Designing a minibinder against a restriction endonuclease

The target was a restriction endonuclease from the Terrabacteria group, or possibly one domain of it: MKGDQFEHFLAGLMRAKGYDVELTPYVGDYGADLVLKERGKKIVVQAKRYQSSVGVKAVQEIIPAMNVYGADEAWVVTNSYFTKQALTLAKANRVKMVDRPLLKKWVQSVQSK

The starting design was a minibinder of 69 residues: NEEEIKEDLEELKELFEDFIQLLDLLIDTLKDTPPGDIERKRRIVRFFMPQFRRIIRNAINVIRRLKSQ

Structure prediction before any mutation:
Amino acid sequence: MKGDQFEHFLAGLMRAKGYDVELTPYVGDYGADLVLKERGKKIVVQAKRYQSSVGVKAVQEIIPAMNVYGADEAWVVTNSYFTKQALTLAKANRVKMVDRPLLKKWVQSVQSK
Amino acid sequence: NEEEIKEDLEELKELFEDFIQLLDLLIDTLKDTPPGDIERKRRIVRFFMPQFRRIIRNAINVIRRLKSQ
Repeated sequence: MKGDQFEHFLAGLMRAKGYDVELTPYVGDYGADLVLKERGKKIVVQAKRYQSSVGVKAVQEIIPAMNVYGADEAWVVTNSYFTKQALTLAKANRVKMVDRPLLKKWVQSVQSK
Repeated sequence: NEEEIKEDLEELKELFEDFIQLLDLLIDTLKDTPPGDIERKRRIVRFFMPQFRRIIRNAINVIRRLKSQ
């Protein structure tokens, strides 16, 4: 229903990259699907699995999540692509955007576990 | 009841959709990986296997619920 399996996939990927990862509750998650921690740095992440393109709404949703979770960074991660408008808004608000090409590169860099 | 069956069928449908999307990502990632880098391809495949196993387990659990209705 909510792309739960993509969130778990992404959690596994980020753990393999060395992050501590928490999945947020479905209800009342305040716009974040995952919370990542590395050396005291906290990152809120929204995961968007298979839209044809991800628009500004995803960026708008993750910005207030930084305040709710006390995060230092906000990311939107998708197995798809972002609209130009989403990329523009993300740049203005320093939101990290991870599209399918970058996600593939992350998967390619997985070390032996 | 009818509502529970509908919810279970929707969940099963979502699980298969997730499986297909992850499989598509795996296949596409392997295509982008140099053909001679066999060890990297094996690591990528191994990384995906637990994810597929999780989805299959969840699907089996849904099917068992449907059978018990």

The site centred on two target helices, one bearing Gln5, His8, Phe9, Gly12 and Leu13, the other Arg100, Leu103, Lys104, Val107 and Gln108. Nearby target loops supplied Arg49, Tyr50, Asn79 and Val110. The binder laid two helices across this surface, meeting its hydrophobic middle with leucines, isoleucine and phenylalanines, and its basic residues with acidic side chains. All structures and binding outcomes described here came from prediction, and none was measured. Each mutant was built on and compared with the baseline, meaning the best design up to that point.

1. Against the target, Gln51Tyr made for a better binder in the prediction. On the binder's second helix, glutamine had rested against target Phe9, whereas tyrosine lay against both His8 and Phe9. Its broad ring probably covered these neighbouring aromatic side chains more fully, outweighing the loss of contact between binder Ile44 and target Val107. This mutant became the baseline.

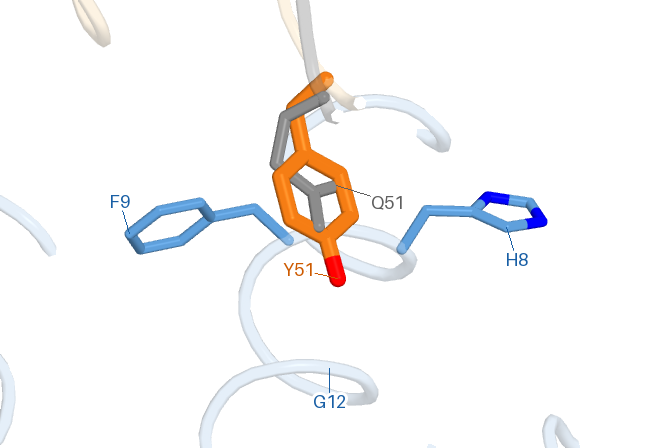
Gln51Tyr beside target His8, Phe9 and Gly12, with the old side chain gray, the new one orange and target residues blue. Throughout, dashed lines are the polar contacts of just the one model drawn; the text counts only contacts that most of the models share.

2. For Leu25Val, predicted binding to the target was lower. From the binder's first helix, leucine had reached target Phe9, Asn79 and Leu103, while valine kept only Asn79. Both side chains are hydrophobic, but valine is a carbon shorter and apparently could not span the distance to the nonpolar residues. The baseline kept leucine.

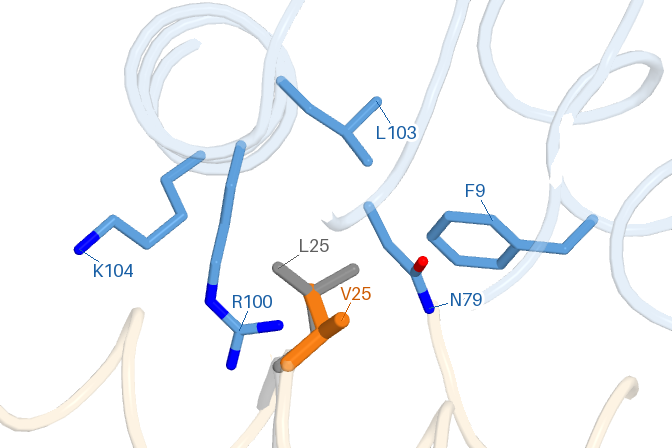
Leu25Val among target Phe9, Asn79, Arg100, Leu103 and Lys104.

3. Once Glu14Asn, Tyr51Gln and Ile55Leu were made, the modelled interaction was severely undermined. Binder residue 14 still only grazed target Arg49, and residue 55 still met target Gln5. Reverting position 51 gave up target His8, although binder Ile44 regained target Val107. Losing the tyrosine plausibly contributed, but its share could not be separated from those of the other changes. None was kept.

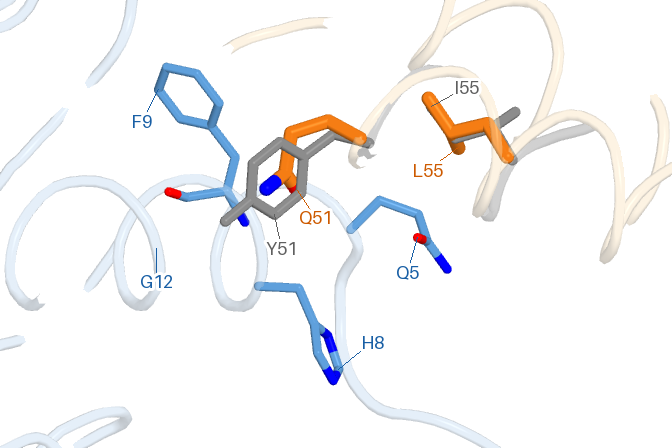
Tyr51Gln and Ile55Leu with target Gln5, His8, Phe9 and Gly12.

4. In this model, Glu14Asp appeared to leave the binder no better or worse at binding. The glutamate, on the first helix, had only brushed target Arg49, and the shorter aspartate made no lasting contact. With the charge preserved, there was presumably little to lose. The baseline stood.

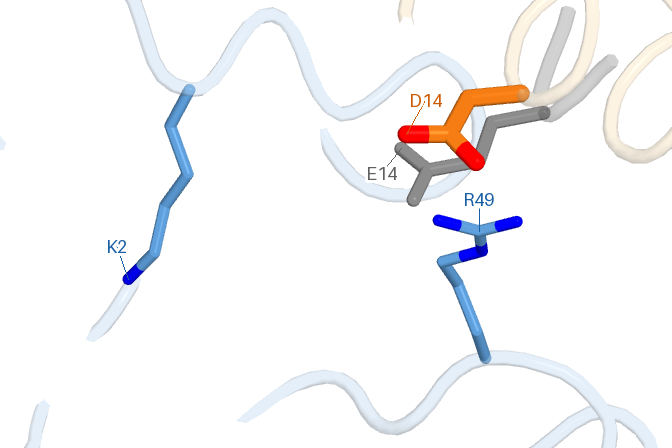
Glu14Asp with target Lys2 and Arg49.

5. Asp32Tyr with Arg54Asn signalled a loss of predicted affinity. At binder position 32, tyrosine kept the backbone hydrogen bond to target Gln108 but lost the salt bridge to Lys104. At position 54, asparagine still hydrogen-bonded to target Gln5, but lacked arginine's salt bridge to Asp4 and its hydrogen bonding and packing with His8. Each change removed a complementary charge, so either could have been costly. Both were dropped.

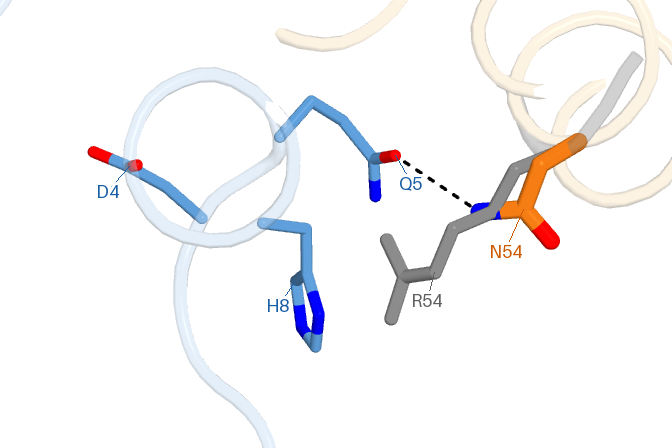
Arg54Asn with target Asp4, Gln5 and His8.

6. For Arg43Ser, computed affinity came out essentially flat. Arginine on the binder's second helix had lain along target Gln111 and Ser112, which the small serine scarcely reached. This contact near the end of the target chain seemed to contribute little. The baseline retained arginine.

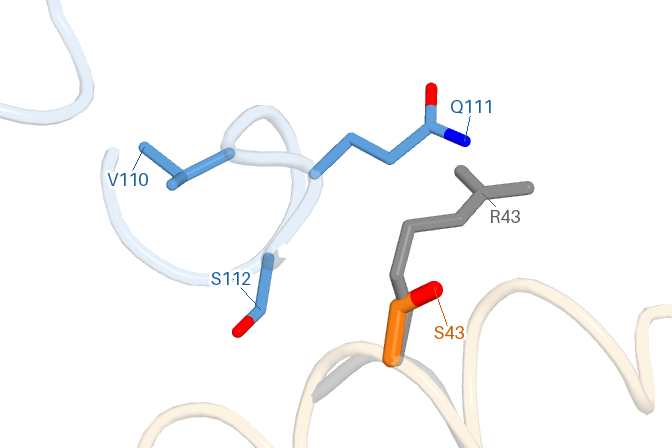
Arg43Ser beside target Val110, Gln111 and Ser112.

7. Against the target, Asp28Leu, Asp32Asn and Ile55Gln made for a far worse predicted binder. Binder Asp28 had formed salt bridges with target Arg100 and Lys104, and binder Asp32 with that same lysine. Their neutral replacements still touched these residues but could not pair with their charges, and binder Asp24 also lost its bridge to Arg100. Binder residue 55 stayed against target Gln5. Lost charge pairing was a likely cause, though a polar residue at 55 may also have mattered. The mutant was set aside.

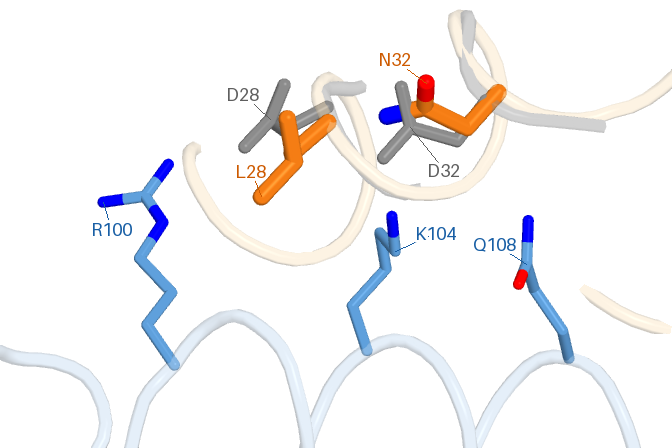
Asp28Leu and Asp32Asn with target Arg100, Lys104 and Gln108.

8. For Gln21Ser, Thr29Phe and Arg40Asn, predicted binding was much lower. The new serine hydrogen-bonded to target Asn79 and the asparagine to target Gln108, while phenylalanine added target Lys104 to threonine's contacts with Val107 and Gln108. Some neighbours gained contacts too, but binder Asp24 and Asp32 lost backbone hydrogen bonds, and binder Leu25 lost target Leu103. The bulky ring may have shifted how the helix sat, although no mutant tested it alone. The baseline was unchanged.

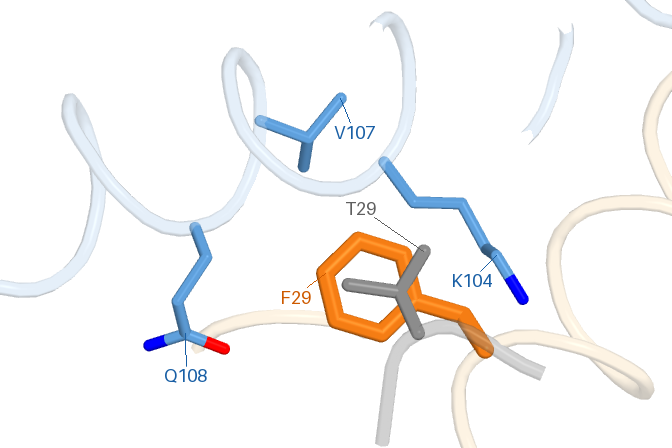
Thr29Phe with target Lys104, Val107 and Gln108.

9. Once Asp18Gln, Gln21Glu and Lys31Asn were made, the predicted interaction was strengthened. Binder residue 18 gave up its salt bridge to target Arg49 but stayed against it and gained a hydrogen bond to the backbone of target Gln5. One helical turn along, binder Glu21 took over the bridge and leaned on target Tyr50, in place of a backbone hydrogen bond to Asn79. Residue 31 made no persistent contact in either form. Moving the charge perhaps satisfied the arginine while allowing position 18 to donate a hydrogen bond. All three changes entered the baseline.

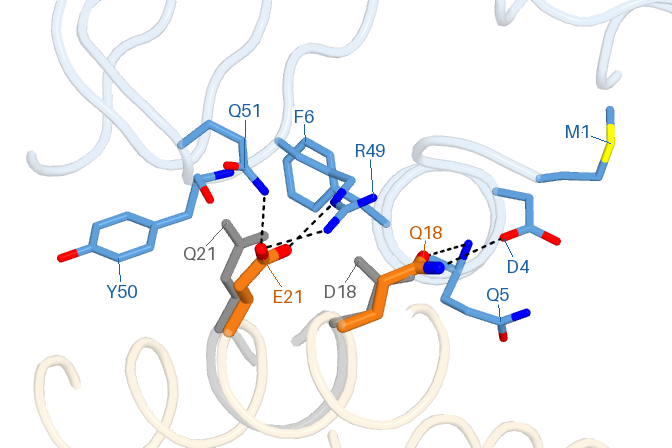
Asp18Gln and Gln21Glu with target residues including Gln5, Arg49 and Tyr50.

10. In this model, Leu15Phe, Leu22Ile and Ile55Val appeared to leave the binder far worse at binding. Binder positions 15 and 55 stayed against target Gln5, but position 22 switched from target Phe9 to Gln5, and binder Ile44 lost target Val107. Binder Arg54 gained packing against Gln5. Since every replacement was hydrophobic, the result suggested that shape mattered, without showing which change was most responsible. None was carried forward.

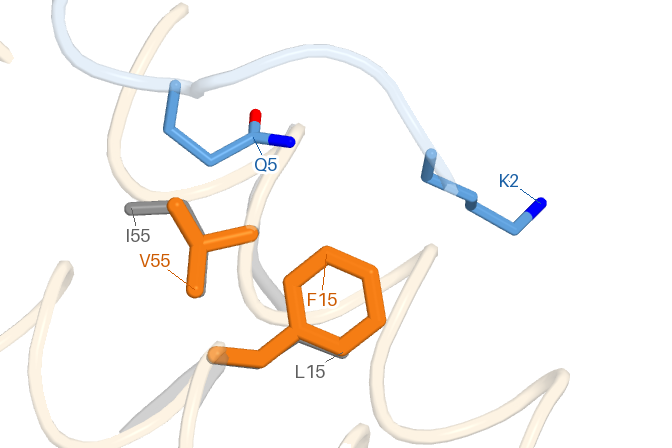
Leu15Phe and Ile55Val near target Lys2 and Gln5.

11. Arg40Met registered as roughly neutral for predicted affinity. Arginine on the binder's second helix had donated a hydrogen bond to the backbone of target Gln108, whereas methionine, with no side-chain donor, only skimmed that residue. The bond was apparently worth little, as often happens where water can compete. The baseline stayed as it was.

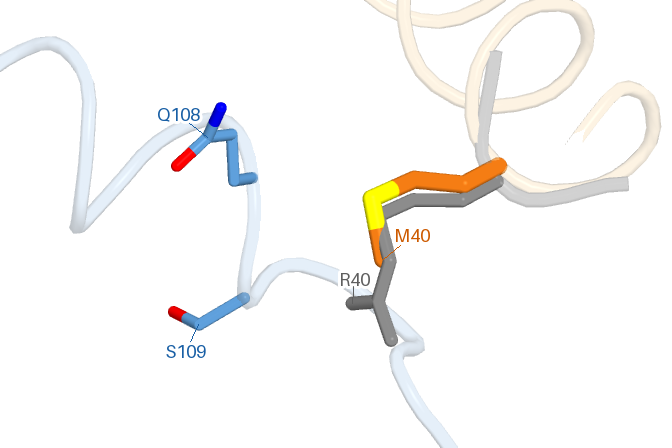
Arg40Met beside target Gln108 and Ser109.

12. With Glu10Ala and Glu17Gln, computed affinity was about level. On the binder's first helix, position 10 had no stable target contact before or after, and position 17 stayed at the fringe of target Arg49. Neither glutamate had formed a salt bridge to the target, which may explain why their charges were dispensable. The pair was not adopted.

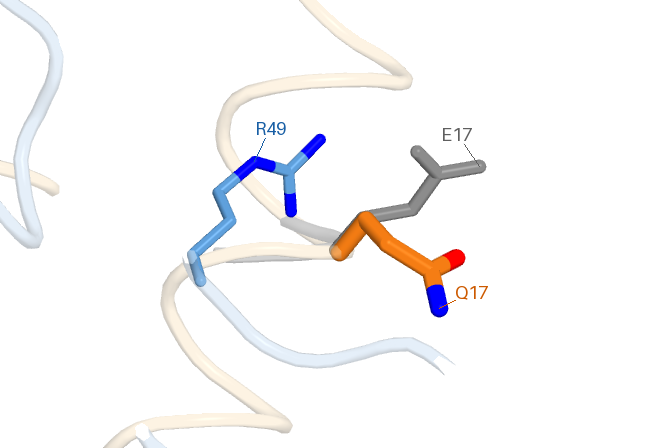
Glu17Gln near target Arg49.

13. Against the target, Glu14Asp with Glu17Gln made for a better binder in the prediction. In this baseline, binder residue 14 formed a salt bridge with target Arg49 as either acid, while residue 17 remained a glancing neighbour. Farther away, binder Leu25 regained target Leu103. The local contacts did not explain the gain. Each change had appeared in a neutral mutant, Glu14Asp on an earlier baseline and Glu17Gln alongside Glu10Ala, so the benefit seemed to depend on context. Both joined the baseline.

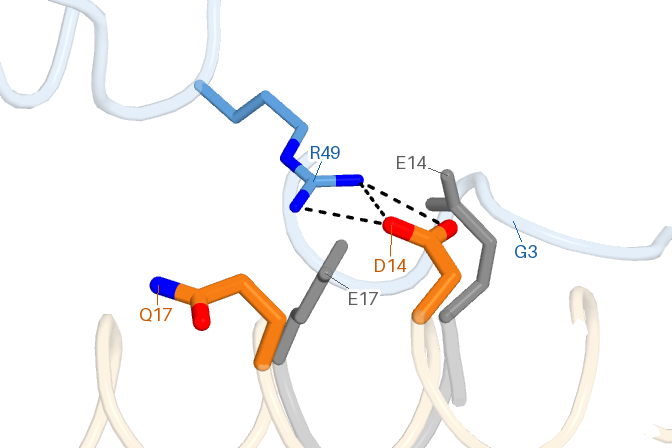
Glu14Asp and Glu17Gln with target Gly3 and Arg49.

14. For Asp14Thr, Leu25Trp and Ile55Val, modelled binding was much lower. Threonine touched target Met1 instead of bridging to Arg49. Tryptophan kept target Phe9, Asn79 and Leu103 and reached Phe6, but left Arg100 and Lys104. Valine stayed on target Gln5, while binder Leu15 lost that contact and binder Gln18 lost its backbone hydrogen bond and its contact with target Arg49. An oversized ring or the missing charge could have unsettled the first helix, and the valine could not be ruled out. The changes were discarded.

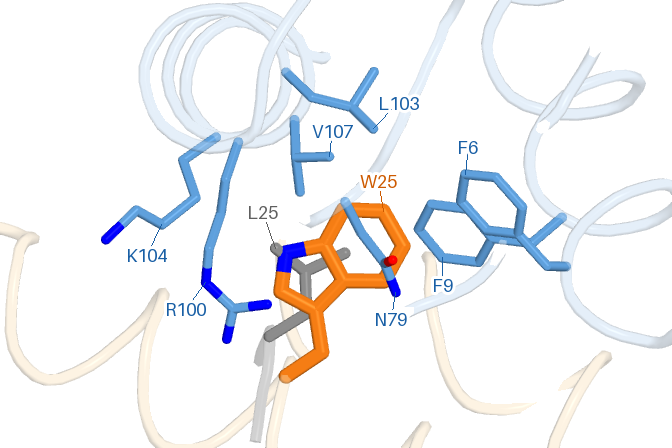
Leu25Trp among target residues including Phe6, Phe9, Asn79 and Leu103.

15. Once Gln17Tyr, Thr29Tyr and Phe47Met were made, the predicted interaction was greatly weakened. Binder residue 17 still hardly met target Arg49, and tyrosine at 29 added target Gln108. Binder Phe47 had covered target Phe9, Gly12, Leu13 and Val110, whereas methionine lost Gly12 and Val110 and picked up Val107. Contacts also shifted elsewhere, with binder Leu15 and Gln18 losing packing against target Gln5. Glycine leaves a shallow hollow that probably suited a flat ring, but bulk at position 29 was another possible cause. The baseline was retained.

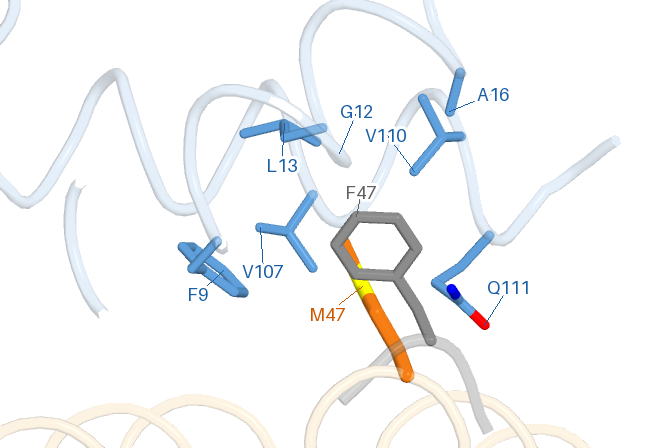
Phe47Met with target residues including Phe9, Gly12, Leu13 and Val110.

16. In this model, Phe48Val appeared to leave the binder worse at binding. Phenylalanine on the second helix had pressed against target Phe9 and Val107, both almost beyond valine's reach. Binder Leu25 also lost target Leu103, and new polar contacts from binder Asp24 and Thr29 evidently did not compensate. The ring probably filled space between the target's helices, and it stayed in the baseline.

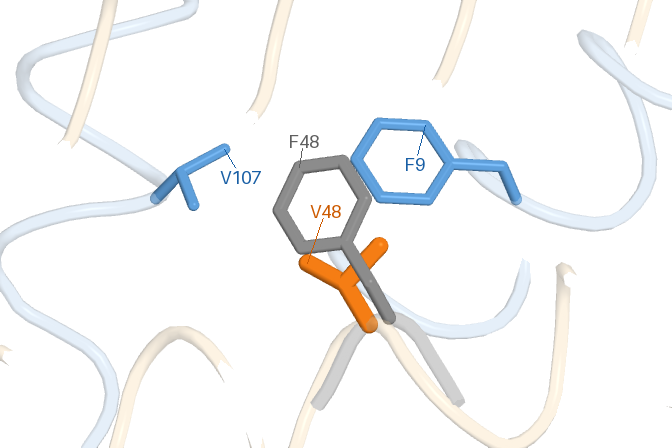
Phe48Val with target Phe9 and Val107.

The best design overall was mutant 13, which carried Glu14Asp, Glu17Gln, Asp18Gln, Gln21Glu, Lys31Asn and Gln51Tyr. It was predicted to bind far better than the start, and its interface was modelled with confidence. Its sequence was: NEEEIKEDLEELKDLFQQFIELLDLLIDTLNDTPPGDIERKRRIVRFFMPYFRRIIRNAINVIRRLKSQ

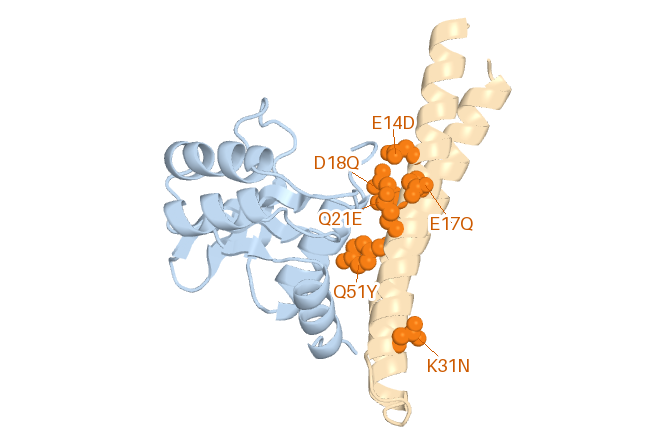
The final complex, with the target pale blue, the binder pale orange and side chains that differ from the start as orange spheres.

The predictions favored a closely fitted hydrophobic centre around target Phe9. Single changes gave the clearest evidence: leucine over valine at binder position 25, phenylalanine over valine at 48, and tyrosine over glutamine at 51, where the ring also reached target His8. Binder Leu15, Leu22, Phe47 and Ile55 also seemed worth keeping, though they were only changed in combination.

Around that centre, the predictions favored acids facing the target's basic residues: binder Asp14 and Glu21 toward Arg49, and binder Asp28 and Asp32 toward Arg100 and Lys104. Binder Gln18 and Arg54 supplied hydrogen bonds around target Gln5 and His8. These preferences rested largely on grouped changes, whereas binder positions 40 and 43 each tolerated losing arginine on its own. The changes to avoid, as modelled, were shortening the central hydrophobic residues and, less certainly, removing paired charges without replacing them or placing large rings at binder positions 25 and 29.